Shaping a minibinder for a surface-adhesin protein E-like domain

A methionine stands out from a strand of the target, where both a strand and a helix of the starting binder can reach it. That target is a surface-adhesin protein E-like domain-containing protein from Saezia sanguinis, and the binder is 72 residues long. All the structures and binding outcomes here come from a model, and none has been measured.

Target sequence: MSLMRRTHHAMLALAVISGFSASSMASANEALWTLIPGTETAPIFIDQSSIQPSQQNLAWRTATLLAQPFDNETPPRPVPNASATMEITVDCTLRAIRTDAMHQFNQAYAKGEVVKSMTMENNDFQNAQTAQGDVFIVNTVCK

Starting binder: DIEIEVVEDEDVELEDDDEVTMETETDGDTLTVYVKVNGKVVKTLNVKDKGGMDRPIILYRVFLIIIKLLKK

Modelled complex:
């Protein structure tokens, strides 16, 4: 859950003082990508701005991860036409992670359009106290 | 690294409004992945994690494979 509303666009109904136009209104939240340790060769980031409490359970929080492929150049550069997000839930009491959905984008850093999606059904929380990246995710989400 | 074995592979023609979902089951070091289209299992994969990889990395790689398997 945690369907907390992002900041809303200005409502047109209040344009009674008709000299003003808001030329662009978008969600005010910007991603705050943090590289998950141990993923340097296949980078996975967590968006710290995406962390929200879950309405389904007081011990749960949700977050968005980003898988951003890089090319094999020196230095490596992000592939401009591909990225993927993973929506996760973390049980902060059990320190376990569950993946809820995955989306593939046609631009880097989750920009552009979603071209493929997959939703997880009946998925289980997996203990996240052993692998380095899992521990980092839980610590980051549950602080 | 991971090893992936495709156990069940039905041919399916995806339409734009089809709902694609995934269910996983863990048994020891083996992850079984069921890929469903509109609730019907069309692909089953067995994934073994030989190196203790982080779960999100495993699922990302499986996702990429599933996308390829679901093409035409």
């Amino acid at each position: 859950m945690s369907l907390m509303r992002r900041t809303h666009h200005a409502m047109l109904a209040l344009a009674v003082i008709s000299g003003f136009s808001a030329s662009s209104m978008a969600s005010a939240n910007e991603a705050l990508w943090t590289l998950i340790p141990g993923t340097e060769t296949a980078p996975i980031f967590i968006d710290q701005s995406s962390i929200q409490p879950s309405q389904q359970n007081l011990a749960w929080r949700t977050a968005t991860l980003l898988a951003q492929p890089f090319d094999n150049e020196t230095p490596p550069r992000p592939v401009p036409n591909a990225s993927a997000t993973m929506e996760i839930t973390v049980d902060c009491t059990l320190r376990a992670i569950r993946t809820d959905a995955m989306h593939q984008f046609n631009q880097a850093y989750a920009k552009g359009e979603v071209v493929k999606s997959m939703t997880m059904e009946n998925n289980d929380f997996q203990n996240a106290q052993t692998a380095q990246g899992d521990v980092f995710i839980v610590n980051t989400v549950c602080k | 690294d991971i090893e992936i074995e495709v156990v069940e592979d039905e041919d399916v023609e995806l339409e734009d409004d089809d709902e694609v979902t995934m269910e996983t089951e863990t048994d020891g070091d083996t992850l079984t992945v069921y890929v469903k289209v509109n609730g019907k299992v069309v692909k089953t994969l067995n994934v073994k994690d030989k190196g203790g990889m982080d779960r999100p990395i495993i699922l990302y790689r499986v996702f990429l494979i599933i996308i390829k398997l679901l093409k035409k």

The methionine is the target's Met118. Beside it, the binder's second strand forms backbone hydrogen bonds with target Thr119 and Glu121, while the binder's helix lies across the target's sheet, over Ala67, Ala84, Met86 and Met102. Every mutation below is in the binder. Each candidate is made from the baseline, the best design so far, and compared with it.

What happens when Arg55Tyr/Tyr60Phe changes the helix?

Result: The candidate is a better predicted binder and becomes the baseline. Binder position 55 rests on target Gln126 with either side chain. Tyr60 touched target Ala67, Ala84 and Met86, and Phe60 extends that contact to Ile44, Leu65, Leu66 and Thr85. Burying a hydroxyl without a partner is costly, so the plain ring probably suits this largely nonpolar pocket, though the two mutations share the credit.

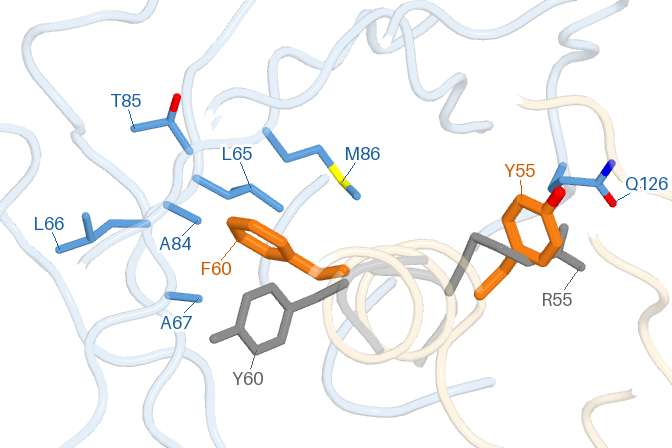
Tyr60Phe and Arg55Tyr near target Leu65, Ala67, Ala84, Met86 and Gln126, with old side chains gray, new ones orange and target residues blue. The close-ups each come from a single predicted structure, whose polar contacts are dashed; the text follows the consensus of the predictions, so the two can differ.

How does Met22Gln/Phe60Tyr compare?

Result: It scores below the baseline. The binder's Gln22 keeps the backbone bonds between the strands, trading contact with target Met102 for Met118. With the hydroxyl back, the ring at 60 touches only target Ala67 and Ala84, which is the likelier cause.

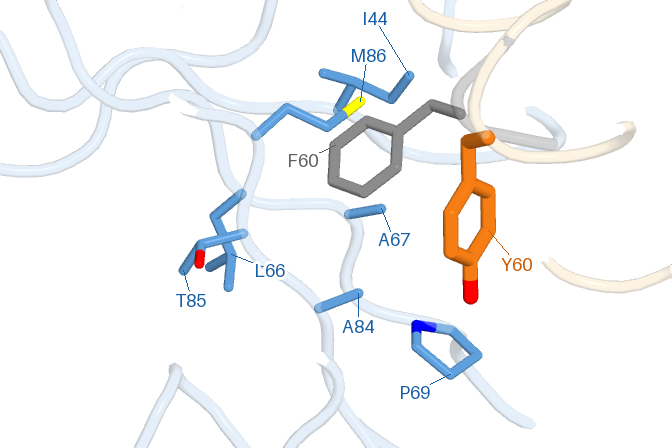
Phe60Tyr beside target Ile44, Ala67, Ala84 and Met86.

What does Glu13Ile/Leu64Phe do?

Result: This pair comes out ahead in the prediction, and both mutations are kept. Binder position 13 has no lasting target contact before or after. Leu64 only grazed target Ala67 and Ala84, whereas Phe64 lies against both and reaches Pro69. Alanines leave room above the sheet, and the larger ring plausibly fills it.

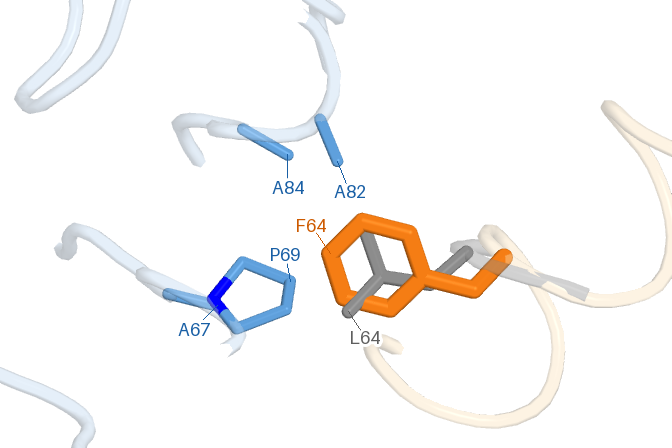
Leu64Phe with target Ala67, Pro69, Ala82 and Ala84.

How does the pairing strand respond to Val20Leu/Thr21Ser?

Result: The prediction is about level, so the baseline stands. The binder's Leu20 lies on target Met118 and bonds to the Thr119 backbone, as valine did. Ser21 retains the hydroxyl that lets threonine hydrogen-bond to target Glu121.

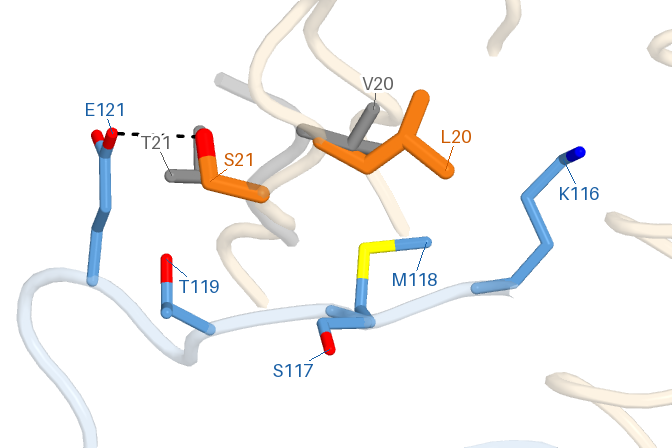
Val20Leu and Thr21Ser alongside target Met118, Thr119 and Glu121.

What comes of Leu14Asp/Met22Ala/Glu23Lys/Tyr55His?

Result: It scores much like the baseline and is set aside. The binder's Asp14 turns a packing contact with target Lys116 into a salt bridge. Lys23 removes a like charge beside target Glu121 but gives up a hydrogen bond to Asn122, and His55 stays on target Gln126. Even little Ala22 preserves the backbone bonds, suggesting that the pairing depends little on side-chain size here.

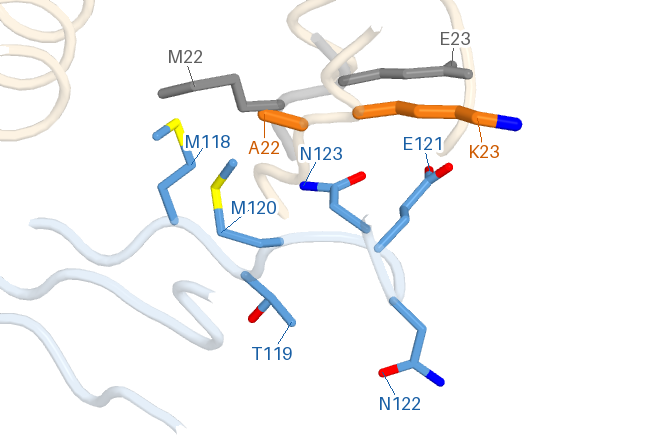
Met22Ala and Glu23Lys opposite target Met118, Met120, Glu121 and Asn122.

Where does Val20Leu/Phe60Tyr land?

Result: By the model, it is less likely to bind. The binder's Leu20 keeps its contacts and adds target Lys116, but Tyr60 loses target Ile44, Leu65, Leu66, Thr85 and Met102. Since Leu20 was tolerated earlier and both returns to tyrosine have cost ground, the hydroxyl is the probable culprit.

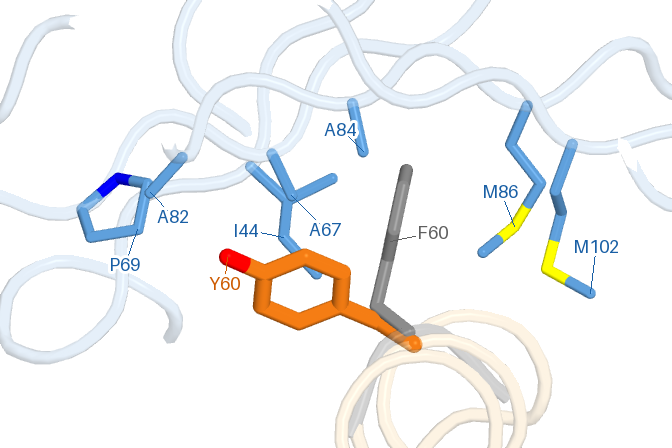
Phe60Tyr among target Ile44, Ala67, Ala84, Met86 and Met102.

How does the helix take Pro56Arg/Phe60Met/Phe64Tyr/Ile66Trp?

Result: The candidate falls far behind in the prediction. The binder's Arg56 gains target Ile97 and a salt bridge to Asp134, and Trp66 stays on target Met118. However, Met60 loses target Ala84 and Met102, while Tyr64 holds only Pro69. Replacing both phenylalanines may uncover too much nonpolar surface, although no one mutation can be singled out.

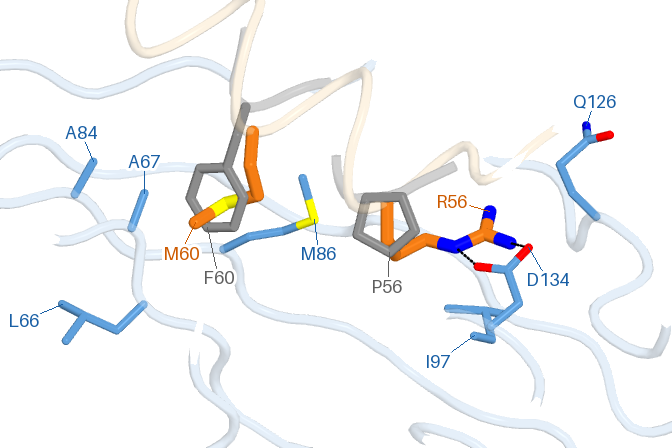
Phe60Met and Pro56Arg with target Ala67, Ala84, Met86, Ile97 and Asp134.

What is the effect of Asp54Pro/Ile67Thr?

Result: The model sees little difference, and the baseline remains. The binder's Pro54 removes a negative charge near target Asp134 but sacrifices hydrogen bonds to the backbone of Gly133 and Asp134, perhaps an even trade. Thr67 sits against target Gln104 and Lys116, as isoleucine did, and adds a backbone hydrogen bond to Lys116.

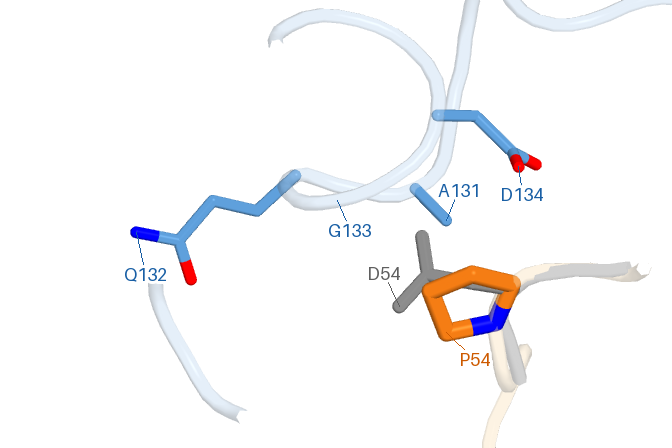
Asp54Pro next to target Ala131, Gly133 and Asp134.

How does Ile57Met/Ile67His fare?

Result: It is a poorer predicted binder. The binder's Met57 keeps target Thr39 and Ile44, and His67 keeps target Gln104 and Lys116 while adding a hydrogen bond to Gln104. Elsewhere, binder Leu14 slips off target Lys116 and binder Asp54 off target Ala131. These small shifts do not clearly explain the decline.

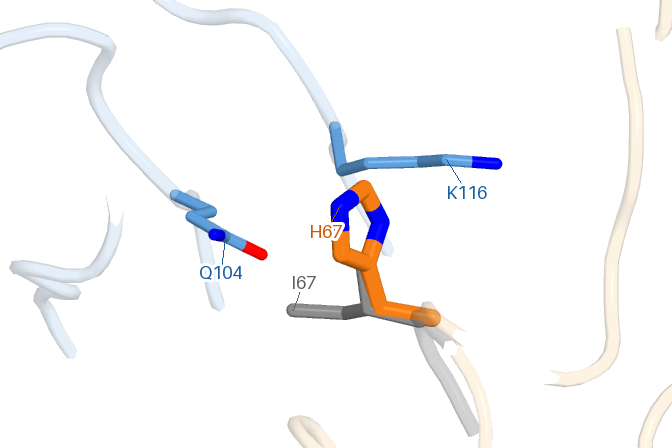
Ile67His beside target Gln104 and Lys116.

What follows from Glu23Asp/Tyr55Lys?

Result: The score hardly moves, and neither mutation is kept. The binder's Asp23 still puts a negative charge near target Glu121 and loses the hydrogen bond to Asn122. Lys55 leans on target Gln126 just as arginine, tyrosine and histidine did, so this position appears permissive.

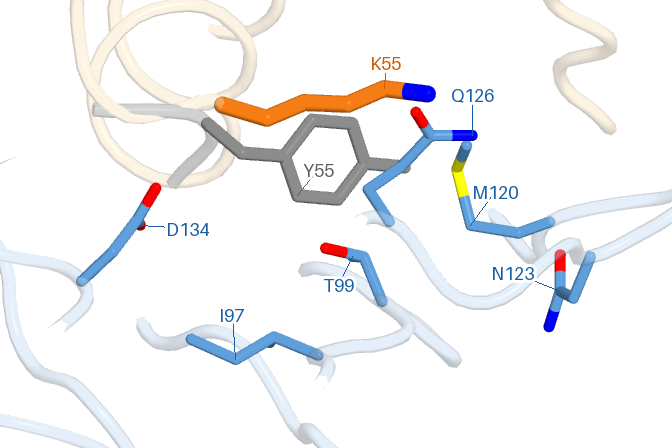
Tyr55Lys near target Asn123, Gln126 and Asp134.

What does the model make of Glu19Val/Tyr55Glu/Phe60Thr/Phe63Trp?

Result: This candidate is far inferior by the score. Binder position 19 stays clear of the target, and Glu55 only brushes target Gln126 and the like-charged Asp134. Thr60 retains just target Ile44, Ala67 and Met86. Trp63 exchanges target Ala84 and His103 for Lys116 and a hydrogen bond to Gln104. An underfilled pocket at 60 is a plausible cause, but the other mutations may contribute.

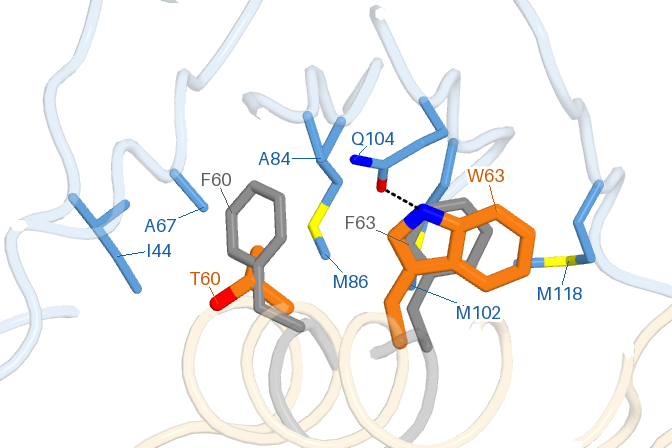
Phe60Thr and Phe63Trp over target Ile44, Ala67, Ala84, Met86, Met102, Gln104 and Met118.

What happens with Glu8Lys/Pro56Arg/Ile67Thr/Lys72Asn?

Result: It scores above the baseline and replaces it, with all four mutations. The binder's Arg56 keeps proline's contacts with target Leu65 and Met86, reaches Ile97 and forms a salt bridge with Asp134. Arginine's long stem and charged tip seem suited to a nonpolar patch with a polar rim. Asn72 adds a hydrogen bond to target Lys116 where lysine made no contact, Thr67 keeps isoleucine's partners, and Lys8 is away from the interface. The credit cannot be divided, but the earlier setback with Arg56 now looks more attributable to its companions.

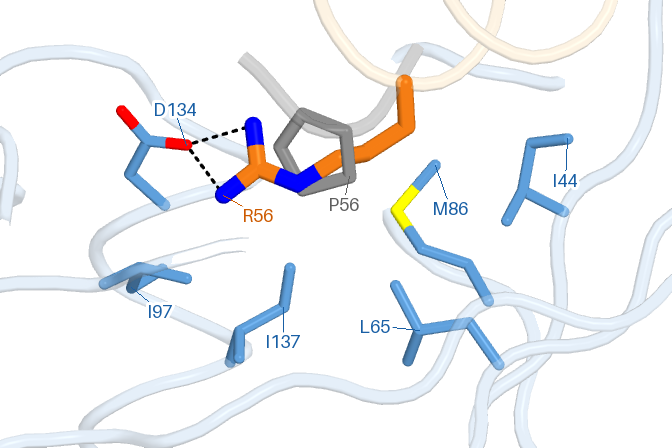
Pro56Arg with target Leu65, Met86, Ile97 and Asp134.

How does Val20Leu/Thr30Ile perform?

Result: It roughly ties in the prediction, leaving the baseline in place. The binder's Leu20 reproduces valine's contacts with target Met118 and Thr119, and position 30 has no steady contact with either side chain.

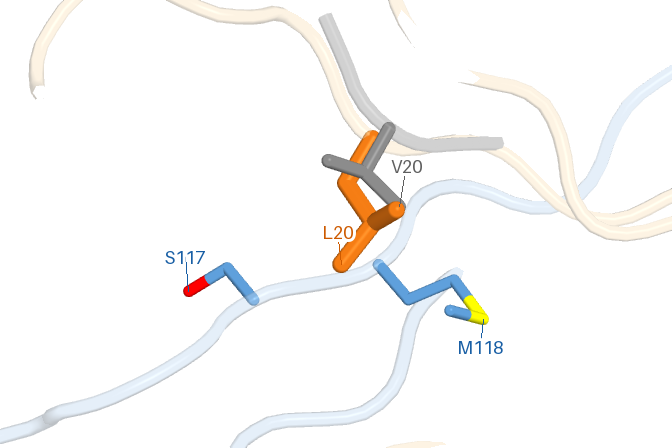
Val20Leu beside target Ser117 and Met118.

What about Met22His/Arg56Val/Leu59Ser/Phe64Val?

Result: The model finds it much less likely to bind. The pose shifts, and the binder's strand loses its backbone bonds to target Thr119, with His22 also leaving Met118. Val56 gives up target Met86, Ile97 and the Asp134 salt bridge, Ser59 loses target Thr99 and Met102, and Val64 no longer holds the target at all. Shrinking several helix side chains together probably removes support for the whole interface.

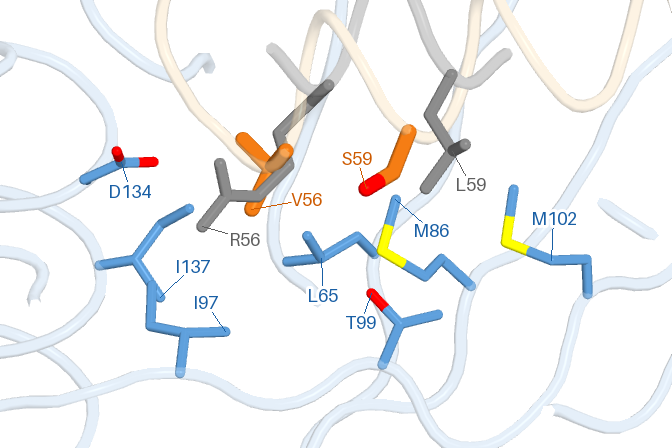
Arg56Val and Leu59Ser facing target Leu65, Met86, Ile97, Thr99, Met102 and Asp134.

Where does Arg56Leu/Phe64Lys/Thr67Ile/Asn72Lys stand?

Result: It comes out behind in the prediction. The binder's Leu56 keeps target Met86 and Ile97 but loses Leu65 and the salt bridge. Lys64 merely skims target Pro69 and Ala82, leaving the alanine patch without its ring. Ile67 has the same partners as threonine, while Lys72 forfeits the hydrogen bond to target Lys116. Any of these losses could contribute.

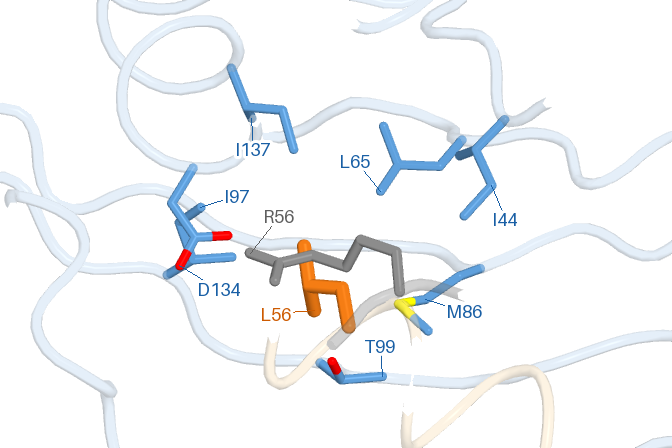
Arg56Leu near target Leu65, Met86, Ile97 and Asp134.

What does Arg56Lys/Phe63Arg/Phe64Arg/Ile66Arg do to the helix?

Result: It is a far poorer predicted binder, and the model cannot place it reliably on the target. The binder's Phe63, Phe64 and Ile66 had covered a surface that includes target Ala67, Ala84, Met102 and Met118. Arginines there would presumably be costly to bury and repel one another, but there are no trustworthy new contacts to inspect.

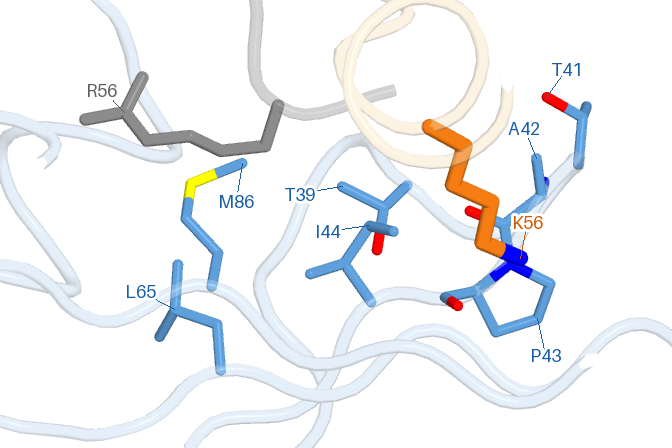
Arg56Lys, with the variant laid onto the baseline's pose, near target Thr39, Ile44, Leu65 and Met86.

How does Thr21Ser/Asp54Pro measure up?

Result: It is about as likely to bind as the baseline, by the model, and is not adopted. The binder's Ser21 again maintains the hydrogen bond to target Glu121. Pro54 leaves target Thr39 and only grazes Gly38, suggesting that this loop contact matters little.

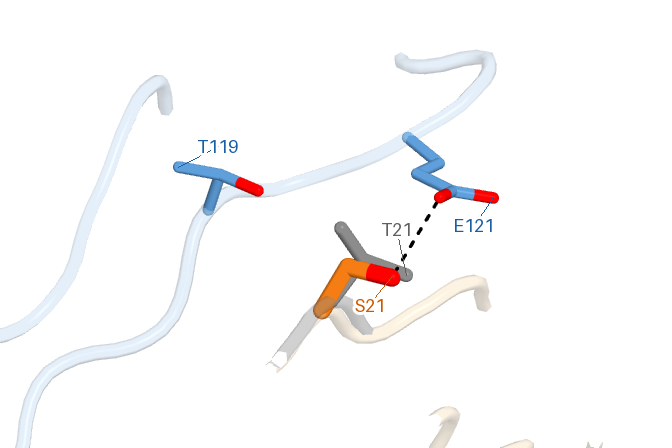
Thr21Ser beside target Thr119 and Glu121.

What comes of Val20Leu/Thr21Ser/Thr24Val/Ile57Thr?

Result: The candidate is superior by the score and becomes the baseline. The binder's Leu20 adds target Lys116, Ser21 holds target Glu121, and Val24 only brushes target Met120. Thr57 sits more loosely than isoleucine against target Thr39, Ala42 and Ile44. Meanwhile, binder Arg56 swaps its salt bridge for a hydrogen bond to target Thr99. The first two mutations were neutral together on an earlier baseline, which points toward the other two or the combination, but the contacts offer no clear explanation.

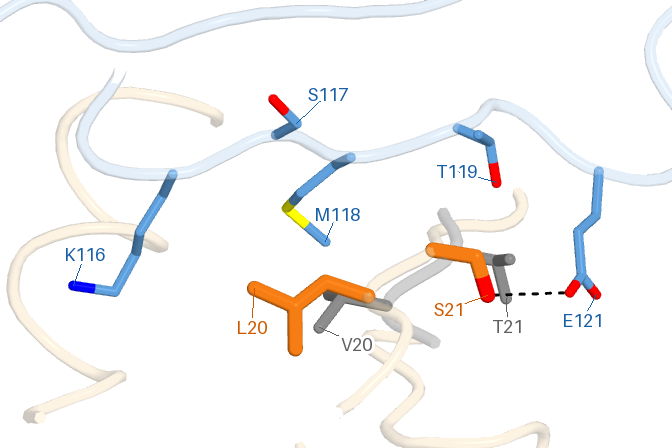
Val20Leu and Thr21Ser along target Lys116, Met118, Thr119 and Glu121.

This last candidate is the best overall, a far better predicted binder than the start, with a confidently modelled interface. It carries Glu8Lys/Glu13Ile/Val20Leu/Thr21Ser/Thr24Val/Arg55Tyr/Pro56Arg/Ile57Thr/Tyr60Phe/Leu64Phe/Ile67Thr/Lys72Asn.

Final binder: DIEIEVVKDEDVILEDDDELSMEVETDGDTLTVYVKVNGKVVKTLNVKDKGGMDYRTILFRVFFIITKLLKN

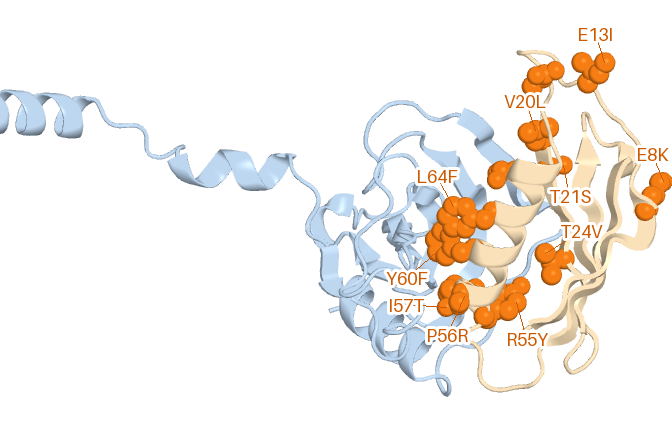
The whole final complex, with the target pale blue, the binder pale orange and side chains that differ from the start as orange spheres.

So what does this target want from a binder? The predictions favor a helix that lays phenylalanines on its sheet. The evidence is clearest for binder Phe60, in the pocket around target Ile44, Leu65, Ala67, Ala84 and Met86. Binder Phe64 covers target Pro69 and Ala84, and binder Phe63 spans target Met102, Gln104 and Met118, with nonpolar support from binder Leu59 and Ile66. At binder position 56, the favored designs have arginine, which combines packing with a polar contact, though its salt bridge appears dispensable.

The predictions also favor keeping binder positions 20 to 22 paired with the backbone of target Thr119 and Glu121, with valine or leucine at 20 and threonine or serine at 21. Binder positions 23, 54 and 55 allow some variety, and 67 accepts threonine or isoleucine. The model disfavors tyrosine at 60, and it most strongly disfavors combinations that replace the helix's phenylalanines or fill its nonpolar face with small or charged side chains.